Designing a minibinder against ADP-ribose pyrophosphatase

The target is an ADP-ribose pyrophosphatase from Eubacteriales, or possibly one domain of it. The site spans a stretch of strands, the loops beside them and a helix near the C-terminus. The binder has 68 residues and forms two helices joined by a loop. All structures and binding changes described here are computational predictions, and none has been observed in an experiment.

Target sequence: MKKVEEKVMYKGKWISLKETTYKTENGDEVKWESIERTNTNKSVVIVSKLVPSNRYLFIKQYRPAIDNYIIGFPAGLVEGENLEEEALRELREETGYKGKIKGISPVINSNAALLTDTVRVVSAEIDENDEENLNPKQQLEAEEEIEVILVKRDDVKAFLLEEQKKGTAMGIGPWYIFCGLDNF

Starting binder sequence: SEELRQQIEQVAEMIEQLTEQLEDLMEQAQNTDDPQERMQLMEQANEVSEMILMGWMMYLILKDELDN

Computed backbone of the complex, before any changes:
């Protein structure tokens, strides 16, 4: 398949709707709609754990697009040149916690049929006894509403079940990972 | 622990199998000239991509648990 033409259908402040025309090997033209961000299509999702209490860090965040609160992990857009530094800064801004990187995934396209976005998963460790973590302070933008929730590893499944019962939406991963881990 | 090591190996194998499946789905989508078949293959590719993302989250969590 070969890209022939690209047209901006709508350009907003933060996203563009594009239509791409491709030519198949058979010579047919196919049109595809996609959403592209105006700055960067790179993002991180940060799975973090506080030590020594063995508590996982979740966020509960209001998302206008679904008009609901959602349980997930801290996440944000990055430029990608200093991924570790950018991820730790995102964690600090959304949660107030200073962490250190433990692991990083390859680049993943999470919805390549619609979005140009890529994701890297980052695992981080938070030392609870670090002076900077004793009184964490969020640095949220005016449009952000984020609650930090710390849950002991053994209580995570019960926490997710209770949130689901309340009608809270579930972000990518928390349910399947922690409920699935009980089955491995 | 031995249980954690087994879980890590199982998740790593799952990620590998899903990655191969994604590559196969993308190849099929490139080679079809039926727009409806291509759309269905791309929807399947998106589902597999989400599973790979969840797999990497699982892998990293399990690795951290083993190290502690």
């Amino acid at each position: 398949m070969k890209k022939v033409e690209e047209k901006v259908m709508y350009k907003g402040k933060w996203i563009s709707l594009k239509e791409t025309t491709y030519k198949t090997e058979n010579g047919d033209e196919v049109k595809w709609e996609s959403i592209e961000r105006t700055n960067t299509n790179k993002s991180v999702v940060i799975v973090s754990k506080l030590v020594p209490s063995n508590r996982y860090l979740f966020i509960k965040q209001y998302r206008p697009a679904i008009d609901n609160y959602i349980i997930g992990f801290p996440a944000g857009l990055v430029e990608g040149e200093n991924l570790e530094e950018e991820a730790l800064r995102e964690l600090r801004e959304e949660t107030g916690y200073k962490g250190k990187i433990k692991g990083i995934s390859p680049v993943i396209n999470s919805n390549a049929a619609l979005l140009t976005d890529t994701v890297r998963v980052v695992s981080a460790e938070i030392d609870e006894n670090d002076e900077e973590n004793l009184n964490p302070k969020q640095q949220l933008e005016a449009e952000e509403e984020i609650e930090v929730i710390l849950v002991k590893r053994d209580d995570v499944k019960a926490f997710l079940l209770e949130e689901q019962k309340k009608g809270t939406a579930m972000g990518i991963g928390p349910w399947y990972i922690f409920c699935g881990l009980d089955n491995f | 622990s031995e249980e954690l090591r087994q879980q890590i190996e199982q998740v790593a194998e799952m990620i590998e199998q899903l990655t191969e499946q994604l590559e196969d789905l993308m190849e099929q989508a490139q080679n079809t000239d039926d727009p409806q078949e291509r759309m269905q293959l791309m929807e399947q590719a998106n589902e597999v991509s989400e599973m790979i993302l969840m797999g990497w989250m699982m892998y990293l969590i399990l690795k951290d648990e083993l190290d502690n």

The first design makes three swaps in the binder's second helix: arginine 38 to tryptophan, tryptophan 56 to asparagine and isoleucine 61 to valine. Arg38 rests on the target's Met1, Val30 and Trp32, Trp56 on its Ser105, Pro106 and Ile108, and Ile61 on its Val47, Tyr56, Ile177 and Phe178. With these in place, the target is predicted to be engaged far worse than by the starting design, and no reliable complex emerges. Shrinking two hydrophobic contact residues is a plausible cause, but no single swap can be blamed.

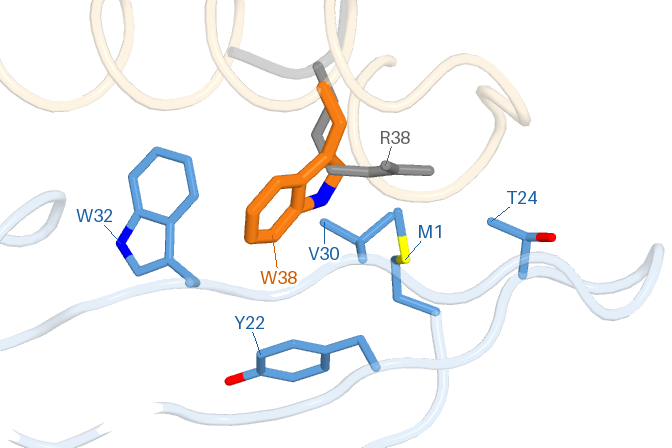
Arginine 38 to tryptophan near target Met1, Val30 and Trp32, with the old side chain gray, the new one orange and target residues blue. In every panel, a dashed line is a polar contact in that particular model; a bond that most other predictions lack is treated as absent in the text.

Again from the start, the next design changes leucine 53 to arginine. The leucine sits against the target's Ile108 and Val119. The model estimates that the swap greatly diminishes binding, and it cannot place the binder with confidence. A long, charged side chain probably has no good way to settle on this hydrophobic patch.

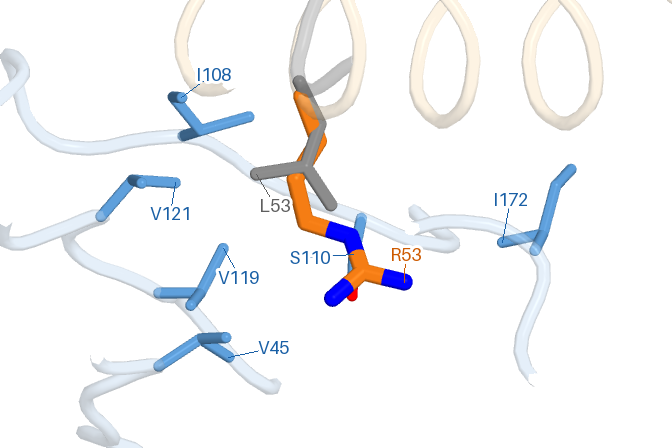
Leucine 53 to arginine, with target Ile108, Val119, Val121 and Ile172.

Glutamate 65 to methionine replaces a residue that forms a salt bridge with the target's Arg153. As a result, predicted affinity is neither gained nor lost. The methionine only grazes target Tyr56 and Arg153, while binder Ile61 and Leu62 pick up target Phe184. The salt bridge seems dispensable, but the starting design remains the best so far.

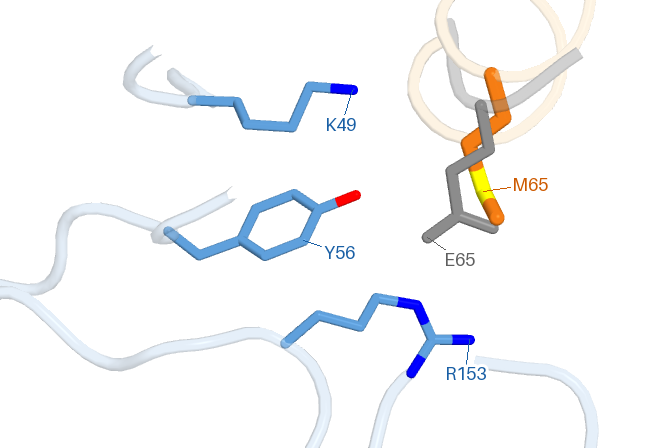
Glutamate 65 to methionine, with target Lys49, Tyr56 and Arg153.

Another design combines glutamate 50 to lysine, leucine 53 to glutamine and aspartate 64 to asparagine. Glu50 skims target Ser110, Leu53 covers the patch just described, and Asp64 pairs with target Lys49 while lying near the like-charged Glu125. Where these swaps are made, modelled affinity is preserved, and they are not kept. Gln53 lies on target Val119 and Ile172, while Lys50 and Asn64 make only glancing contact. Position 53 apparently accepts a neutral polar residue of about leucine's size, though the other swaps could be masking a cost.

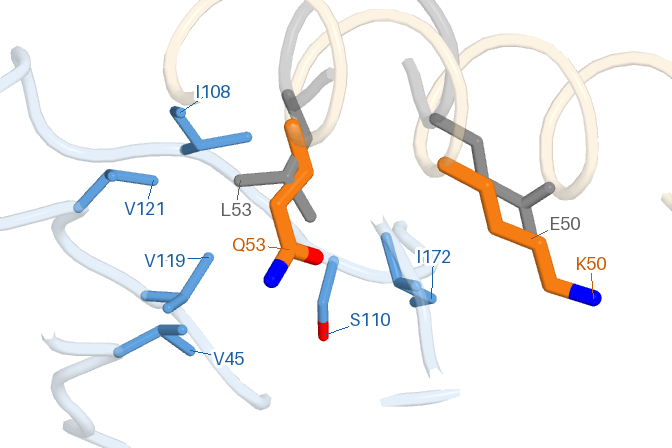
Leucine 53 to glutamine and glutamate 50 to lysine, with target Ile108, Ser110, Val119 and Ile172.

In the first helix, methionine 14 to arginine changes a residue with no lasting target contact. The swap appears to improve predicted binding, and this becomes the best design so far. Arg14 lies against target Phe184, as does binder Leu18 now, and binder Met58 reaches target Tyr176, although the loop residue Asp33 lets go of target Asn26. Arginine's long chain and flat, charged tip suit an aromatic ring, which may explain the gain.

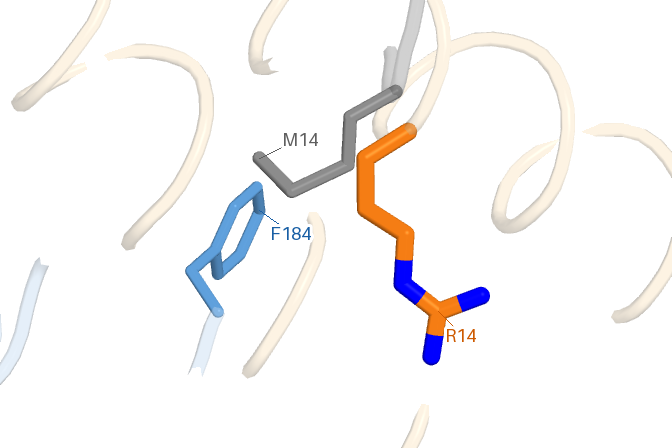
Methionine 14 to arginine, with target Phe184.

On that background, glutamate 65 to aspartate shortens a side chain that hydrogen-bonds to target Tyr56 and pairs with Arg153. With aspartate in place, the target is predicted to be engaged about as well as by the best design so far. Asp65 retains the bond to Tyr56 and pairs with target Lys49 instead, so one salt bridge probably stands in for another. Glutamate stays.

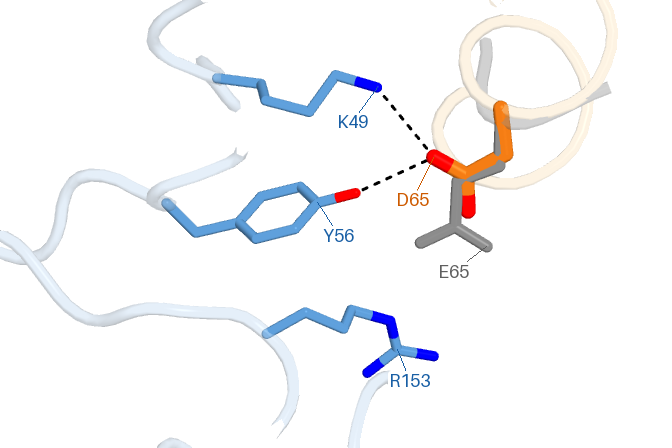
Glutamate 65 to aspartate, with target Lys49, Tyr56 and Arg153.

Asparagine 31 to glutamine lengthens a residue that just brushes target Met1. The model estimates essentially no change in binding, and the swap is left behind. The glutamine finds no stable partner, as might be expected at the rim of an interface.

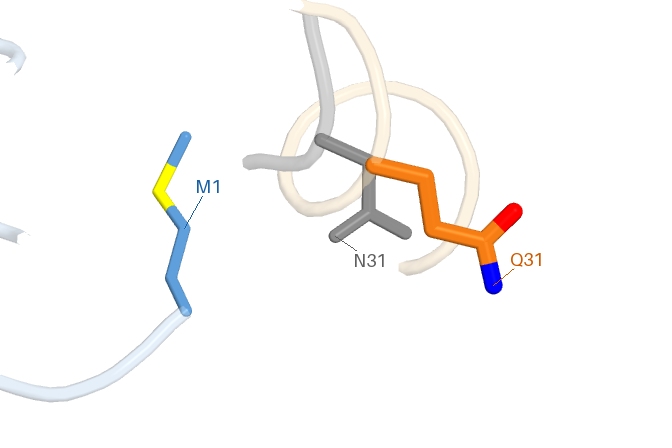
Asparagine 31 to glutamine, with target Met1.

The next design joins arginine 38 to valine, serine 49 to threonine and leucine 60 to tyrosine. Arg38 touches target Val30 and Trp32, Ser49 touches Ser110, and Leu60 lies on Gly103, Ile104 and Val121. As a result of these swaps, predicted affinity is lost, and all are dropped. Val38 meets only target Met1, and Thr49 stays on Ser110. Tyr60 spreads along the target strand and hydrogen-bonds to the Ile104 backbone, but leaves Val121. Reduced cover of target Trp32, which binder Ala29 also leaves, may outweigh the new bond, though the effects cannot be separated.

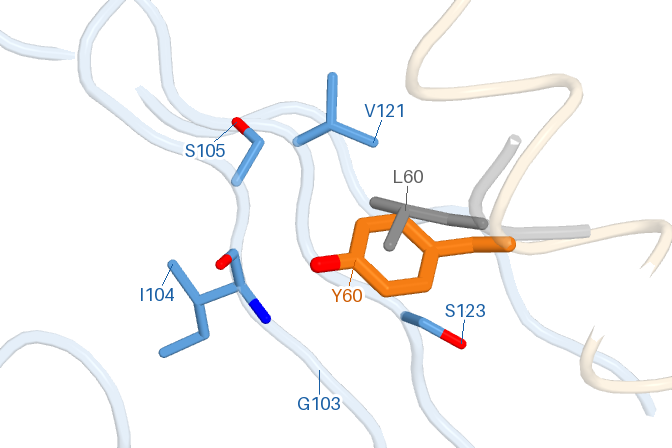
Leucine 60 to tyrosine, with target Gly103, Ile104, Ser105, Val121 and Ser123.

Methionine 42 to leucine alters a residue lying across target Trp32 and Ala113. Where leucine is used, the binder's computed affinity holds steady, so methionine stays. The shorter side chain gives up Ala113 but still meets Trp32, which may be the more useful contact.

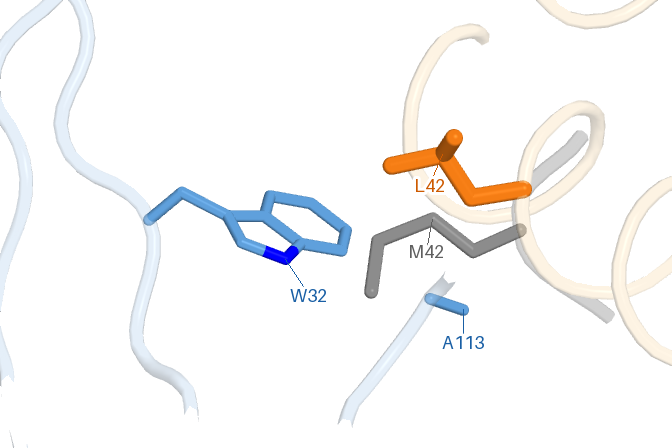
Methionine 42 to leucine, with target Trp32 and Ala113.

Glutamine 30 to methionine changes a first-helix residue that leans on target Met1. It appears to improve binding in the model and is carried forward. Met30 keeps that contact and adds target Tyr22. A flexible, nonpolar side chain is likely a better match than an amide for these methionine and aromatic neighbors.

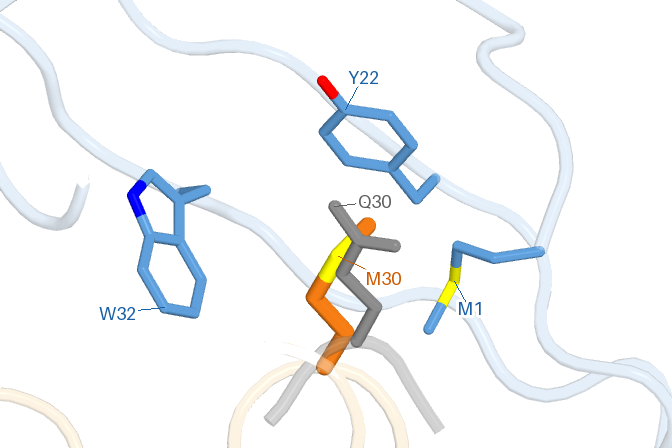
Glutamine 30 to methionine, with target Met1, Tyr22 and Trp32.

Glutamate 50 to arginine reverses the charge of a residue now resting on target Ile172. With arginine in place, the target is predicted to be engaged better than by the best design so far, and the swap is kept. Arg50 stays on Ile172, hydrogen-bonds to target Asn111 and makes a backbone-to-backbone bond with Ser110. Binder Asn46 shifts its hydrogen bonding from Asn111 to the backbone of target Ala112 and Ala113. A closer fit along this loop may be the reason. Positive charge alone may not suffice, since the earlier design containing Lys50 shows no gain.

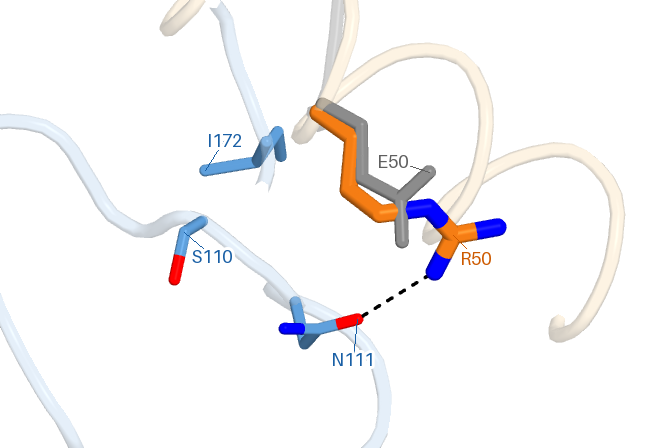
Glutamate 50 to arginine, with target Ser110, Asn111 and Ile172.

Threonine 19 to glutamate, methionine 42 to lysine and isoleucine 61 to tyrosine are tried together. Thr19 has no steady contact, Met42 covers target Trp32 and Ala113, and Ile61 sits among target Val47, Tyr56, Ile177 and Phe178. The model estimates that the combination boosts binding, and all three go forward. Glu19 stays clear of the target, and Lys42 keeps the methionine's partners. Tyr61 gives up Val47 but hydrogen-bonds to target Arg153, which loses its salt bridge with binder Glu65. The binder also gains contact with target Leu181 and Phe184. Tyrosine suits an aromatic pocket with a polar edge, but the gain belongs to the set.

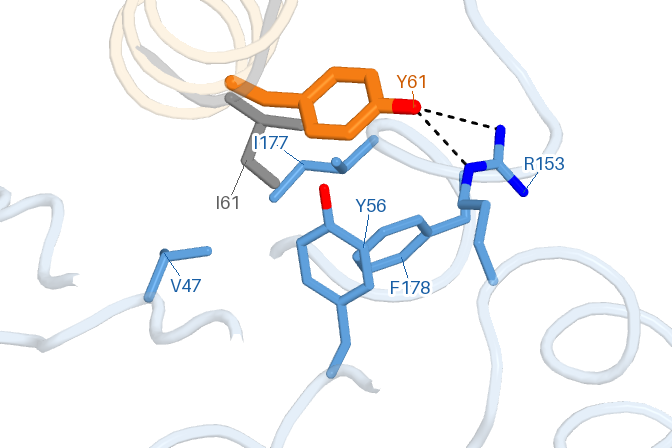
Isoleucine 61 to tyrosine, with target Val47, Tyr56, Arg153, Ile177 and Phe178.

Serine 49 to aspartate changes a residue that sits against target Ser110 and Asn111 and hydrogen-bonds to the Ala112 backbone. As a result of the swap, modelled affinity falls, and serine is retained. Asp49 makes the same contacts, so these do not explain the drop. Nearby, binder Leu22 leaves Ala112 and binder Asn46 loses its bonds to the loop backbone. There may be a cost to crowding a larger, charged group against this uncharged loop.

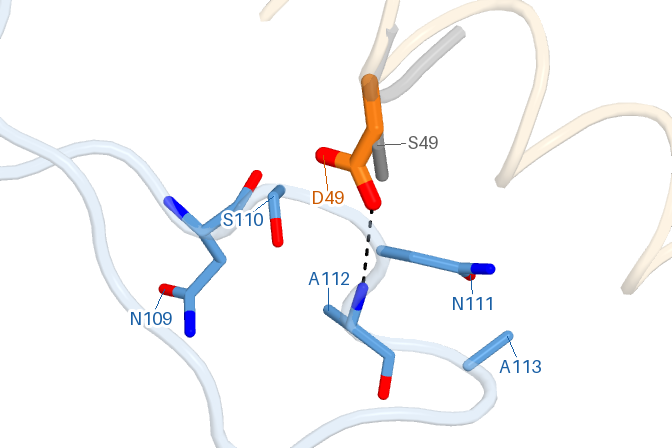
Serine 49 to aspartate, with the target loop from Asn109 to Ala113.

Glutamine 17 to aspartate adds a charge at a first-helix position that makes no regular contact with the target. Where this swap is made, predicted affinity is preserved. The aspartate is equally out of reach, which likely explains the result, and it is not adopted.

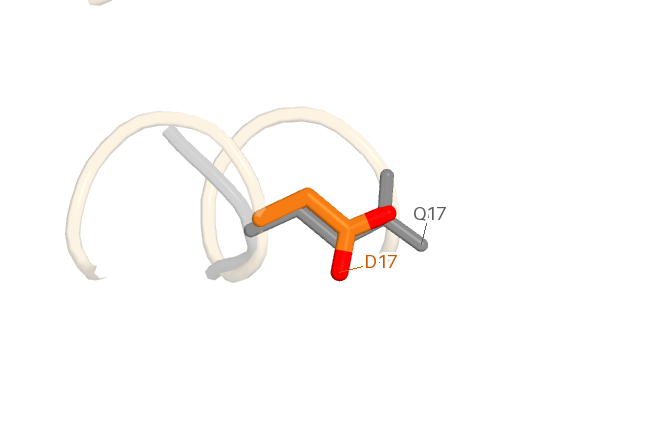
Glutamine 17 to aspartate, with no target residue close enough to draw.

Asparagine 46 to glycine removes a side chain that touches target Asn111 and Ala113 and hydrogen-bonds to the backbone of Ala112 and Ala113. This appears to have no effect on computed binding, and asparagine stays. Gly46 hardly reaches Asn111, and binder Arg50 loses its bond to that residue too. These hydrogen bonds may be worth little more than the bonds to water they replace, so they are doubtful explanations for the earlier results at positions 49 and 50.

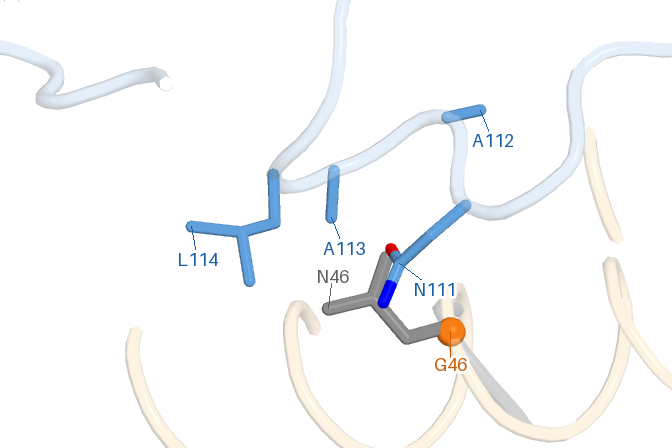
Asparagine 46 to glycine, with target Asn111, Ala112, Ala113 and Leu114.

Another design makes glutamate 47 to phenylalanine, methionine 54 to alanine and tyrosine 61 to isoleucine. Glu47 has no steady partner, Met54 lies on target Ile172 and Tyr176, and Tyr61 holds its pocket and its bond to target Arg153. With these in place, the target is predicted to be engaged as well as by the best design so far, and none is kept. Phe47 and Ala54 only skim target Tyr176, while Ile61 regains Val47 and forgoes the Arg153 bond. Binder Met51 now meets target Tyr176 and Phe184, perhaps compensating for the smaller residue at 54. Tyrosine does not look essential at 61.

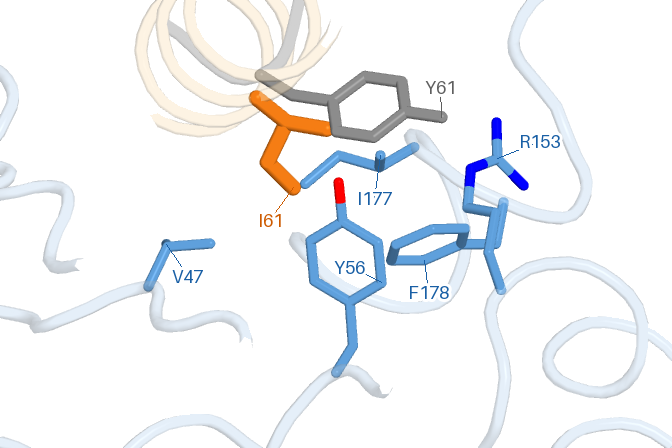
Tyrosine 61 to isoleucine, with target Val47, Tyr56, Arg153, Ile177 and Phe178.

Glutamate 13 to glutamine neutralizes a residue with no persistent target contact. The model estimates that binding does not change, and glutamate stays. The glutamine makes no contact either, so the charge here probably matters little.

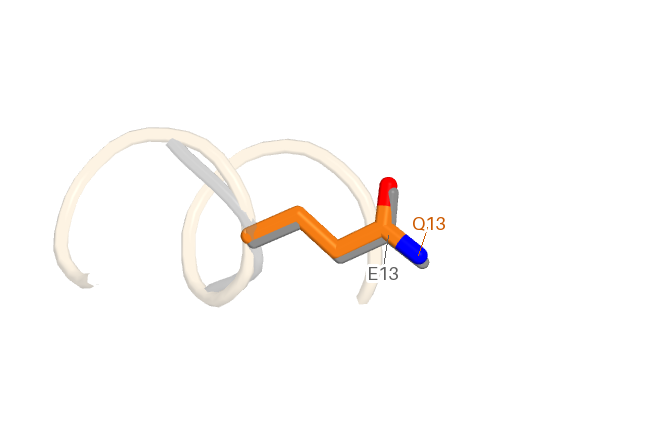
Glutamate 13 to glutamine, with no target residue near enough to be shown.

The best design overall carries methionine 14 to arginine, threonine 19 to glutamate, glutamine 30 to methionine, methionine 42 to lysine, glutamate 50 to arginine and isoleucine 61 to tyrosine. It is predicted to bind far better than the start, with a confidently modelled interface.

Final binder sequence: SEELRQQIEQVAERIEQLEEQLEDLMEQAMNTDDPQERMQLKEQANEVSRMILMGWMMYLYLKDELDN

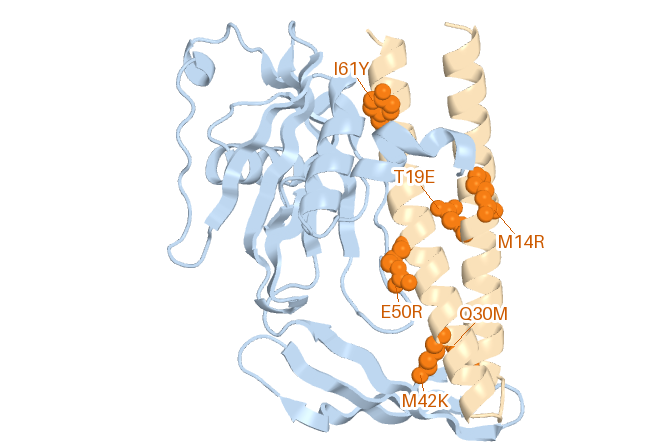
The whole final complex, with the target pale blue, the binder pale orange and side chains that differ from the start as orange spheres.

The predictions favor a largely hydrophobic face on the binder's second helix. Leu53, Trp56, Met57 and Leu60 cover the target surface around Ile104, Pro106, Ile108, Val119 and Val121, while tyrosine or isoleucine at 61 fills the pocket by target Tyr56, Ile177 and Phe178. Of these, Met57 is never varied and only positions changed alone can be judged individually. The clearest predicted gains come from long side chains around that core: arginine at 14 on target Phe184, methionine at 30 by target Met1 and its aromatic neighbors, and arginine at 50 between target Asn111 and Ile172. Position 42 accepts methionine, leucine or lysine over target Trp32, and position 49 does best with a small, neutral serine.

The predictions argue against arginine at 53 and aspartate at 49. They also counsel caution with shrinking 56 and 61 together or replacing Arg38, although that evidence comes only from combined swaps. The swaps tried at 13, 17, 31, 46 and 65 leave predicted binding about the same, suggesting that this target rewards well-fitted packing more than any one salt bridge or hydrogen bond.